# Designing an antibody Fv against a SprT-like protein

The target is a SprT-like domain-containing protein from a viral metagenome.

Target sequence: MKDPDHYYKSFSKKDLSMRKISSQEDYHFLIEKSSRDFSVYEKNKIINCVSNVESVLKNVNEPWFDGVKACKTPWKFGSVSGKLYEGGLPHTRYDVIILPEYAITNYTDAELSKLILHEKIHVYQKMYPKDIDKYIQYHHFYKKIHRNQVNDARANPDLDEWIYSDSNNQSYMALYKTNSSNITDVTFYPNNSHFYEHPYEKMAYDMEKKLTQ

Starting Fv, numbered sequentially along each chain: VH: DVQLQESGPSLVKPSQTLSLTCSVTGDSIAGGYWSWIRKFPGNRLEYMGFVAYRGLRAYNPSLKSRISITRDTSKNQYYLDLNSVTTEDTATYYCANADGDYWGQGTLVTVSA VL: DIVLTQSPATLSVTPGNSVSLSCRASQSVGKVLHWYQQKSHESPRLLIKYASTLESGIPSRFSGSGSGTDFTLSINSVETEDFGMYFCQQDLSAIDTFGGGTKLEIK

Modelled complex:
């Protein structure tokens, strides 16, 4: 797999160790060993979830988000098993939505639709960065510092490589804990109970709410 | 200093729901993976499932739709619900972090009429 | 699903002797295989992660080896506190599986 979003080429030493690899080249083996094919049942479930997501997104039109354009953007999916590759987390690699096997098999259609919507927002963010600049500006966030200048700042494939701050100069980030052993072992700033580390995540969670009305 | 502690009933009747709580101190459950494991008579261990970061969860297929693992990050607790129990669900139930570094002491749950 | 088969089921040993415990996976788990010890009335205790990495505080007489499908836990010069159950665990799949265990007992 190429690195079209420049994700693993920017890994810090901590990013590598938390993924149990010693080099960027080793990352390819994690992807290959974790990849799986979709069953016919799983493909049908995903198709139904895409339909649900499109029925909601097509009606959303904001200065920073064109729902019709989002639905017309090609839907590409990959699936992985286990917790070795990216902690077993759902994520987006450029224009591909990566779904962990457990989400497909354990979630209801409503739950999986919410997850797929979340990841589709990350596809939109990578495909249409000028629209996202408007979202950042509207919500009074600004790029503060590059992630590589912040000790223990976790790489995240859903995001860009910047640490953002709000109008109160509070920085939004996920930092590896002192004794961390995997990529989920992080503290969220500015508040540990806060569920987003970046305005891109804020946007994805805000859009999830549209599925629940 | 991370500590996990199971709490809940020690006796449950067949067909009822077994509900357990894991209380975590010394670390936040907002990040990480948080698991339930059980040990049957005869020393067999079964991984039941997890709840994790972003509210992600996965369950052992052998438990199918009988199991639910949820969390409350404001209380720093996560929960096990196992529906429609039978005597075959008699086991010692453990909560643990997924890395396996920290385990609760375990709670024996007996399913009996 | 990944099945772990431990052998032997029971291993009797005189303290001071060395032993090896086997774990075989039904399909490759790479190095994502962990070892636990469980003594009577205690919670499982992590000994080795990722086939060969000894956890902090675990005596150096414990060691692990293997990759793919065949894994070994070795105990040099077994001590009386080492008797109990030993389990392997694969953590490659989202739902972990445990081996059936090996009981290490005094001969």
């Amino acid at each position: 797999m190429k690195d079209p979003d420049h994700y693993y080429k920017s890994f810090s030493k901590k990013d590598l160790s938390m993924r149990k690899i010693s080099s960027q080249e080793d990352y390819h083996f994690l992807i290959e060993k974790s990849s799986r094919d979709f069953s016919v049942y799983e493909k049908n479930k995903i198709i139904n979830c895409v339909s649900n997501v499109e029925s909601v997104l097509k009606n959303v039109n904001e200065p920073w988000f064109d729902g019709v354009k989002a639905c017309k953007t090609p839907w590409k999916f990959g699936s992985v098993s286990g917790k070795l590759y990216e902690g077993g987390l759902p994520h987006t690699r450029y224009d591909v939505i990566i779904l962990p096997e457990y989400a497909i098999t354990n979630y209801t259609d409503a739950e999986l639709s919410k997850l797929i919507l979340h990841e589709k927002i990350h596809v939109y963010q990578k495909m249409y960065p000028k629209d996202i600049d408007k979202y950042i500006q509207y919500h009074h966030f600004y790029k503060k510092i590059h992630r590589n200048q912040v000790n223990d700042a976790r790489a995240n494939p859903d995001l860009d490589e910047w640490i953002y701050s709000d109008s109160n100069n509070q920085s939004y980030m996920a930092l590896y804990k002192t004794n961390s052993s995997n990529i989920t072992d992080v503290t969220f700033y500015p508040n540990n109970s806060h569920f987003y580390e970046h305005p891109y995540e804020k946007m994805a969670y805000d859009m999830e709410k549209k599925l629940t009305q | 200093d991370v500590q996990l502690q199971e709490s809940g009933p020690s006796l449950v009747k067949p067909s009822q729901t077994l509900s357990l709580t894991c209380s975590v101190t010394g670390d936040s459950i907002a990040g990480g993976y948080w698991s339930w494991i059980r040990k049957f008579p005869g020393n067999r261990l079964e991984y039941m499932g997890f709840v994790a970061y972003r509210g992600l969860r996965a369950y052992n297929p052998s438990l199918k739709s009988r199991i639910s693992i949820t969390r409350d990050t404001s209380k720093n607790q996560y929960y096990l619900d196992l529906n429609s129990v039978t005597t075959e669900d008699t086991a010692t139930y453990y909560c643990a972090n997924a890395d396996g570094d920290y385990w609760g002491q375990g709670t024996l749950v007996t399913v009996s009429a | 699903d990944i099945v772990l088969t431990q052998s032997p089921a029971t291993l009797s040993v005189t303290p001071g002797n060395s032993v090896s415990l086997s774990c075989r996976a039904s399909q490759s788990v790479g190095k994502v295989l962990h070892w636990y010890q469980q003594k009577s009335h205690e919670s499982p205790r992590l000994l080795i992660k990722y086939a060969s990495t000894l956890e902090s505080g675990i005596p150096s007489r414990f060691s692990g080896s293997g990759s793919g499908t065949d894994f070994t836990l070795s105990i040099n010069s077994v001590e009386t506190e080492d008797f109990g159950m030993y389990f392997c665990q694969q953590d490659l799949s989202a739902i972990d599986t445990f081996g059936g265990g090996t009981k290490l007992e005094i001969k």

All structures and binding effects here are computed estimates, and none has been tested by experiment.

## The heavy-chain CDR-H1 and CDR-H2 loops

We begin with heavy-chain L56->K, in CDR-H2, and predicted affinity decreases sharply. The leucine rests against target P90, whereas the lysine mutant cannot be placed with confidence. A charged side chain probably suits this nonpolar contact poorly. We keep the starting design.

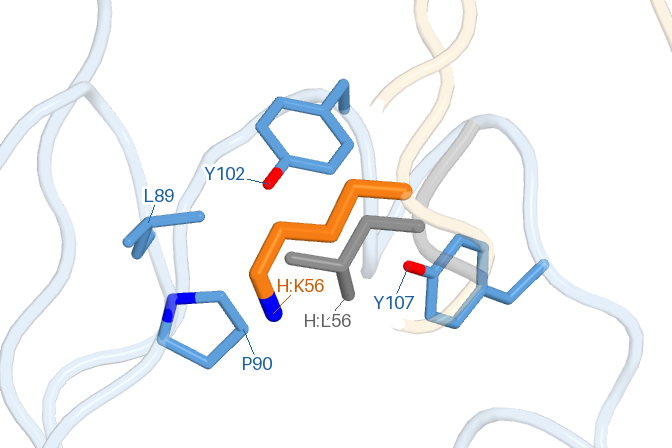
Heavy-chain L56->K with target L89, P90, Y102 and Y107, showing the old side chain in gray, the new one in orange and target residues in blue. Only one of the repeated predictions is pictured each time, with dashes for its possible hydrogen bonds; only those that persist from model to model count as bonds in the text.

Heavy-chain G32->F, in CDR-H1, makes predicted binding weaker. The glycine forms a backbone-to-backbone hydrogen bond with target T184. Phenylalanine lies against target N182, T184 and D185, but that bond disappears, as does the contact between heavy-chain Y53 and target F188. Light-chain A94 gains a backbone hydrogen bond to target K83, yet the exchange seems a poor one.

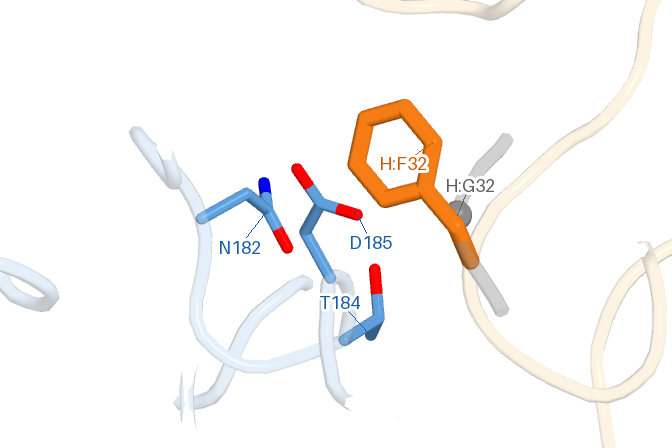
Heavy-chain G32->F with target N182, T184 and D185.

With heavy-chain Y59->H, in CDR-H2, predicted affinity is essentially unchanged. Both residues hydrogen-bond to target N106 through their backbone, which may be why the choice of ring matters little. Tyrosine stays.

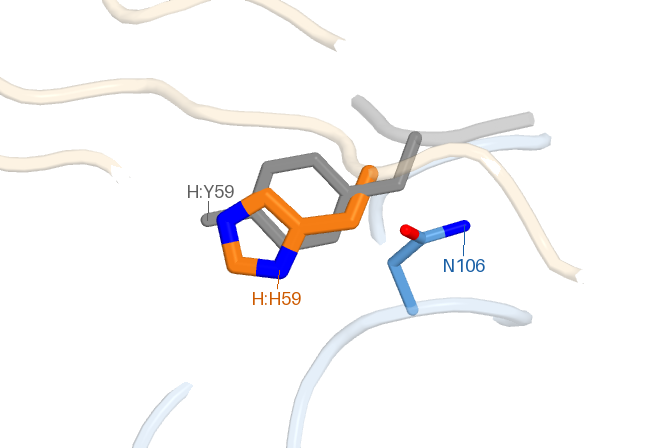
Heavy-chain Y59->H with target N106.

The heavy-chain G32->Y mutant is inferior by the score. Where glycine bonds to the backbone of target T184, tyrosine yields no reliable bound model. Taken with phenylalanine, this suggests that the close approach of the backbones leaves little room for an aromatic ring.

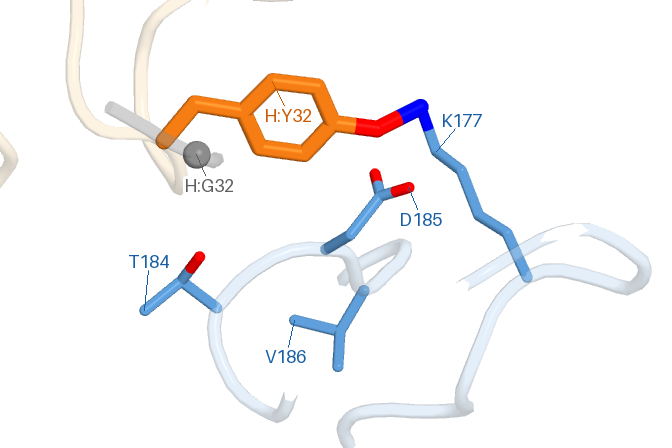
Heavy-chain G32->Y with target K177, T184, D185 and V186.

## The light-chain loops

Now take light-chain A94->V, in CDR-L3: predicted affinity increases. Alanine touches target Y102. Valine keeps that contact, reaches target G82 and adds a backbone hydrogen bond to target K83. The branched side chain seems to fill this space better, even though heavy-chain F50 loses contact with target Y102 and heavy-chain Y59 loses its bond to target N106. This becomes the best design so far, and we build on it.

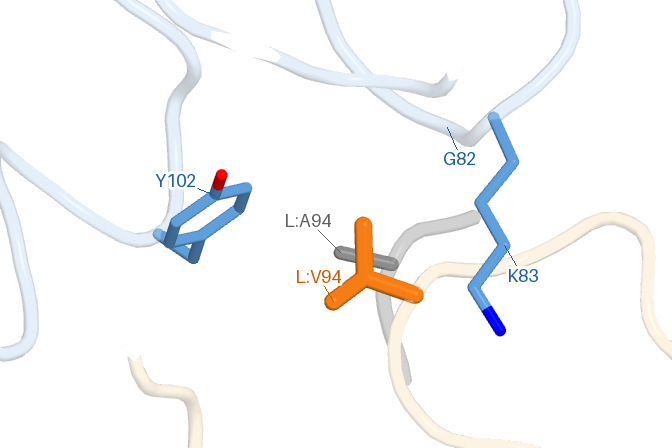
Light-chain A94->V with target G82, K83 and Y102.

Predicted binding is weaker with light-chain Y50->K, in CDR-L2. Old and new residues both lie against target K20. Tyrosine offers that lysine a broad, neutral surface, while a second lysine brings like charges together, a plausible cause of the loss.

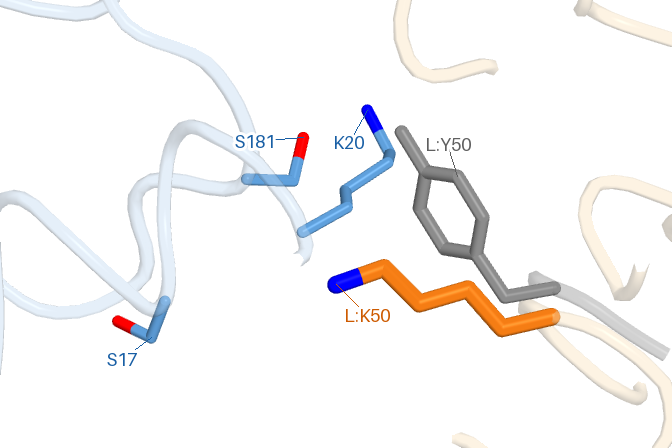
Light-chain Y50->K with target S17, K20 and S181.

Light-chain V29->I, in CDR-L1, is level with the best design so far by the score. Neither residue makes a lasting contact with the target, and we keep valine.

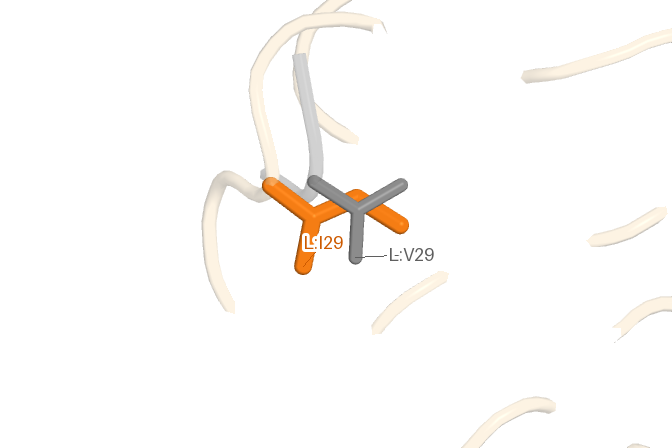
Light-chain V29->I, with no target residue close enough to be drawn.

## CDR-H2 and CDR-L3

The heavy-chain R54->W mutant is far inferior by the score. This CDR-H2 arginine forms a salt bridge with target E119, hydrogen-bonds to the backbone of target P90, and lies against target H118, F195 and Y205. With tryptophan, the bound arrangement is uncertain. A rigid, neutral ring presumably cannot replace the reach and charge of arginine.

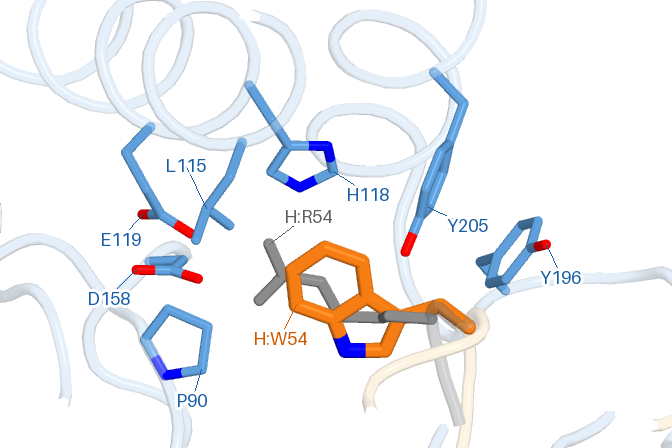
Heavy-chain R54->W with target P90, L115, H118, E119, D158, Y196 and Y205.

For heavy-chain R57->Y, in the same loop, predicted binding is stronger. Arginine forms a salt bridge with target E111, rests on target Y107 and bonds to it through its own backbone. Tyrosine preserves both interactions with Y107, and now packs against E111 while hydrogen-bonding to it. A ring with a hydroxyl apparently more than repays the lost charge, and we carry it forward.

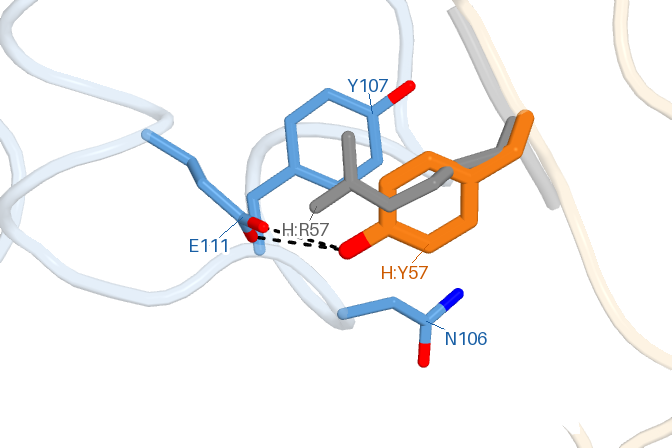
Heavy-chain R57->Y with target N106, Y107 and E111.

Light-chain S93->L, in CDR-L3, leaves predicted affinity about where it was. Serine only grazes target G82 and K83, and leucine does no more, so serine remains.

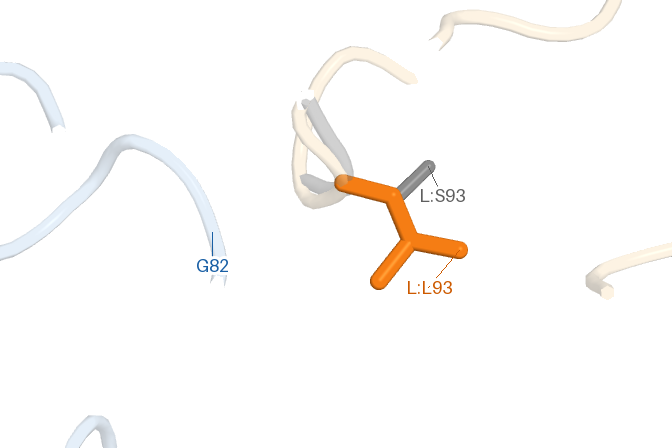
Light-chain S93->L with target G82.

When we make heavy-chain R54->L, predicted affinity decreases. Leucine touches target Y205 but gives up the salt bridge to E119, the hydrogen bond to P90 and the packing against H118. Both neutral replacements thus point to the value of arginine's charged, hydrogen-bonding tip.

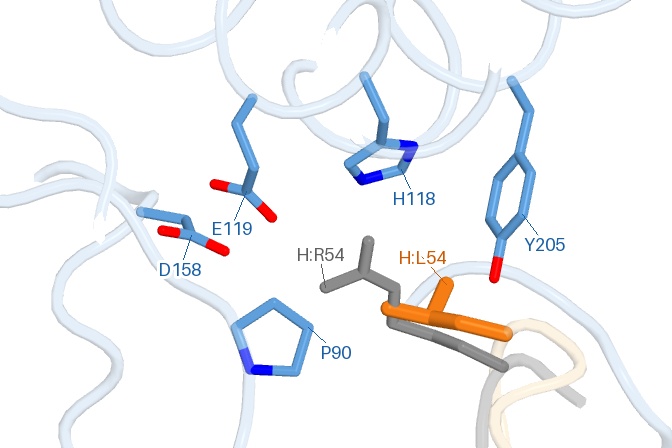
Heavy-chain R54->L with target P90, H118, E119, D158 and Y205.

Heavy-chain A58->I, also in CDR-H2, is inferior by the score. Alanine and isoleucine both sit against target Y102, so the contacts do not explain the result. The larger side chain may simply be crowded.

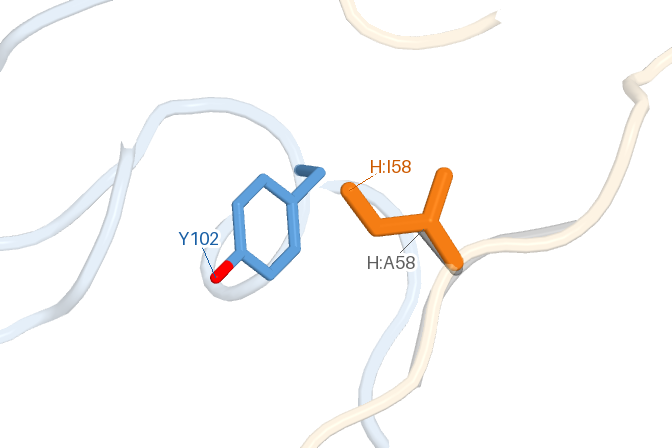
Heavy-chain A58->I with target Y102.

With heavy-chain L56->V, predicted binding is much the same. Valine keeps leucine's contact with target P90 and adds Y102, while heavy-chain R54 gains a salt bridge to target D158. These additions bring no clear benefit, and leucine stays. Set beside lysine, the result suggests that nonpolar character matters more here than exact size.

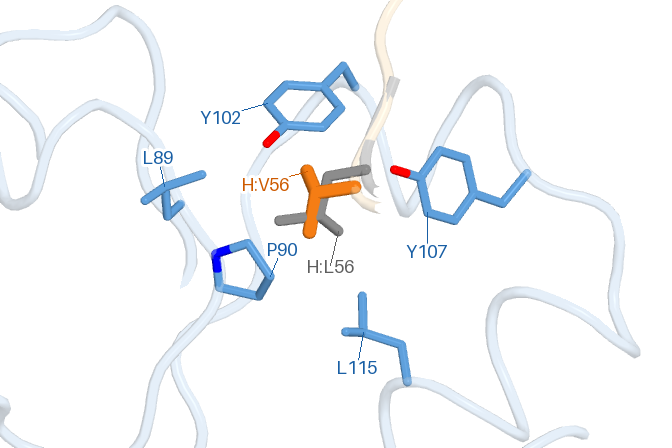
Heavy-chain L56->V with target L89, P90, Y102, Y107 and L115.

## CDR-L1 and the heavy-chain loops

Predicted affinity increases with light-chain G30->L, in CDR-L1. Glycine has no persistent contact, whereas leucine reaches L84 in a target loop. Burying these two hydrophobic side chains against each other is a likely source of the gain. We keep the substitution.

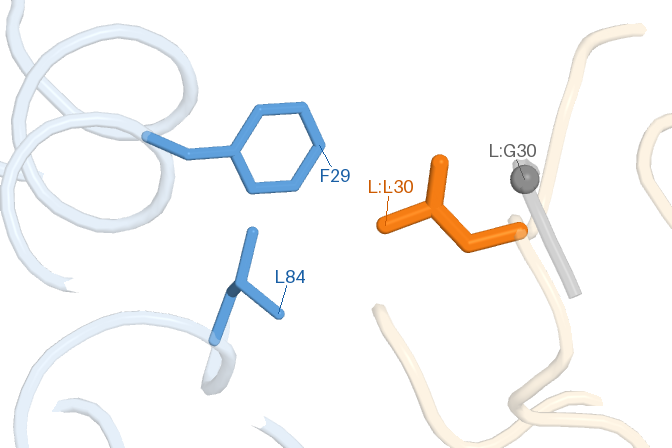
Light-chain G30->L with target F29 and L84.

The heavy-chain A52->L mutant, in CDR-H2, is superior by the score. Alanine makes no stable contact, but leucine packs against target T184, and its neighbors adjust. Heavy-chain S28 gains a backbone hydrogen bond to target K177, heavy-chain A30 meets target N192, and heavy-chain Y33 meets target K83. Meanwhile, heavy-chain Y53 leaves target L89, and heavy-chain D99 loses its bond to target N182. The benefit may come from both the new packing and this resettling. It is now the best design so far.

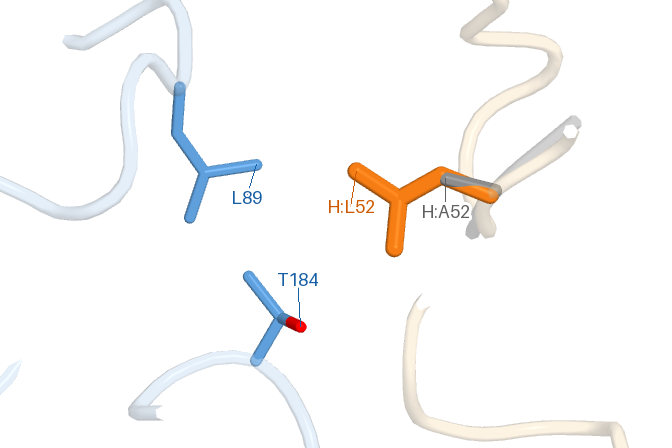
Heavy-chain A52->L with target L89 and T184.

Heavy-chain Y33->L, in CDR-H1, brings no clear change in predicted affinity. Tyrosine lies against target K83 and N182, while leucine merely brushes T184. Heavy-chain Y53 regains its contact with target L89, which may offset the loss. We retain tyrosine.

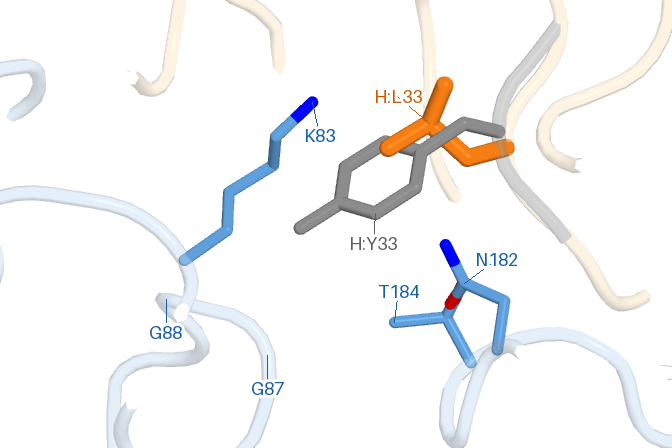
Heavy-chain Y33->L with target K83, G87, G88, N182 and T184.

## The interface as a whole

The best design overall combines heavy-chain A52->L and R57->Y with light-chain G30->L and A94->V. Its predicted binding is far stronger than that of the starting Fv, and its interface is modeled with confidence.

Final Fv: VH: DVQLQESGPSLVKPSQTLSLTCSVTGDSIAGGYWSWIRKFPGNRLEYMGFVLYRGLYAYNPSLKSRISITRDTSKNQYYLDLNSVTTEDTATYYCANADGDYWGQGTLVTVSA VL: DIVLTQSPATLSVTPGNSVSLSCRASQSVLKVLHWYQQKSHESPRLLIKYASTLESGIPSRFSGSGSGTDFTLSINSVETEDFGMYFCQQDLSVIDTFGGGTKLEIK

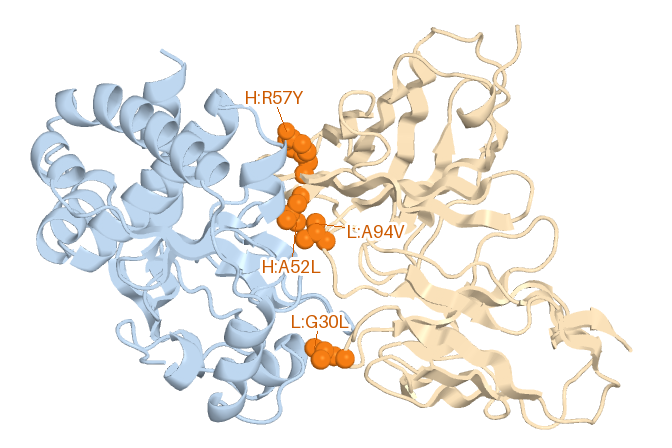
The final complex, with the target in pale blue, the binder in pale orange and the side chains that differ from the start as orange spheres.

So what does this target want? The predictions favor a CDR-H2 with distinct chemistry at neighboring positions: heavy-chain R54 for target E119 and D158, an aliphatic residue at heavy-chain 56 for target P90, tyrosine at heavy-chain 57 for target Y107 and E111, and a small alanine at heavy-chain 58 against target Y102. Around target T184, they favor glycine at heavy-chain 32 for backbone pairing and leucine at heavy-chain 52 for packing.

On the light chain, they favor leucine at 30 against target L84, valine at 94 against target G82 and Y102, and tyrosine at 50 beside target K20. The model also retains salt bridges from light-chain D91 and D96 to target K83, and from heavy-chain D27 to target K177, though no mutant probes them.

The changes to avoid, by these predictions, are lysine at heavy-chain 56 or light-chain 50, aromatic rings at heavy-chain 32, added bulk at heavy-chain 58, and a hydrophobic replacement for heavy-chain R54.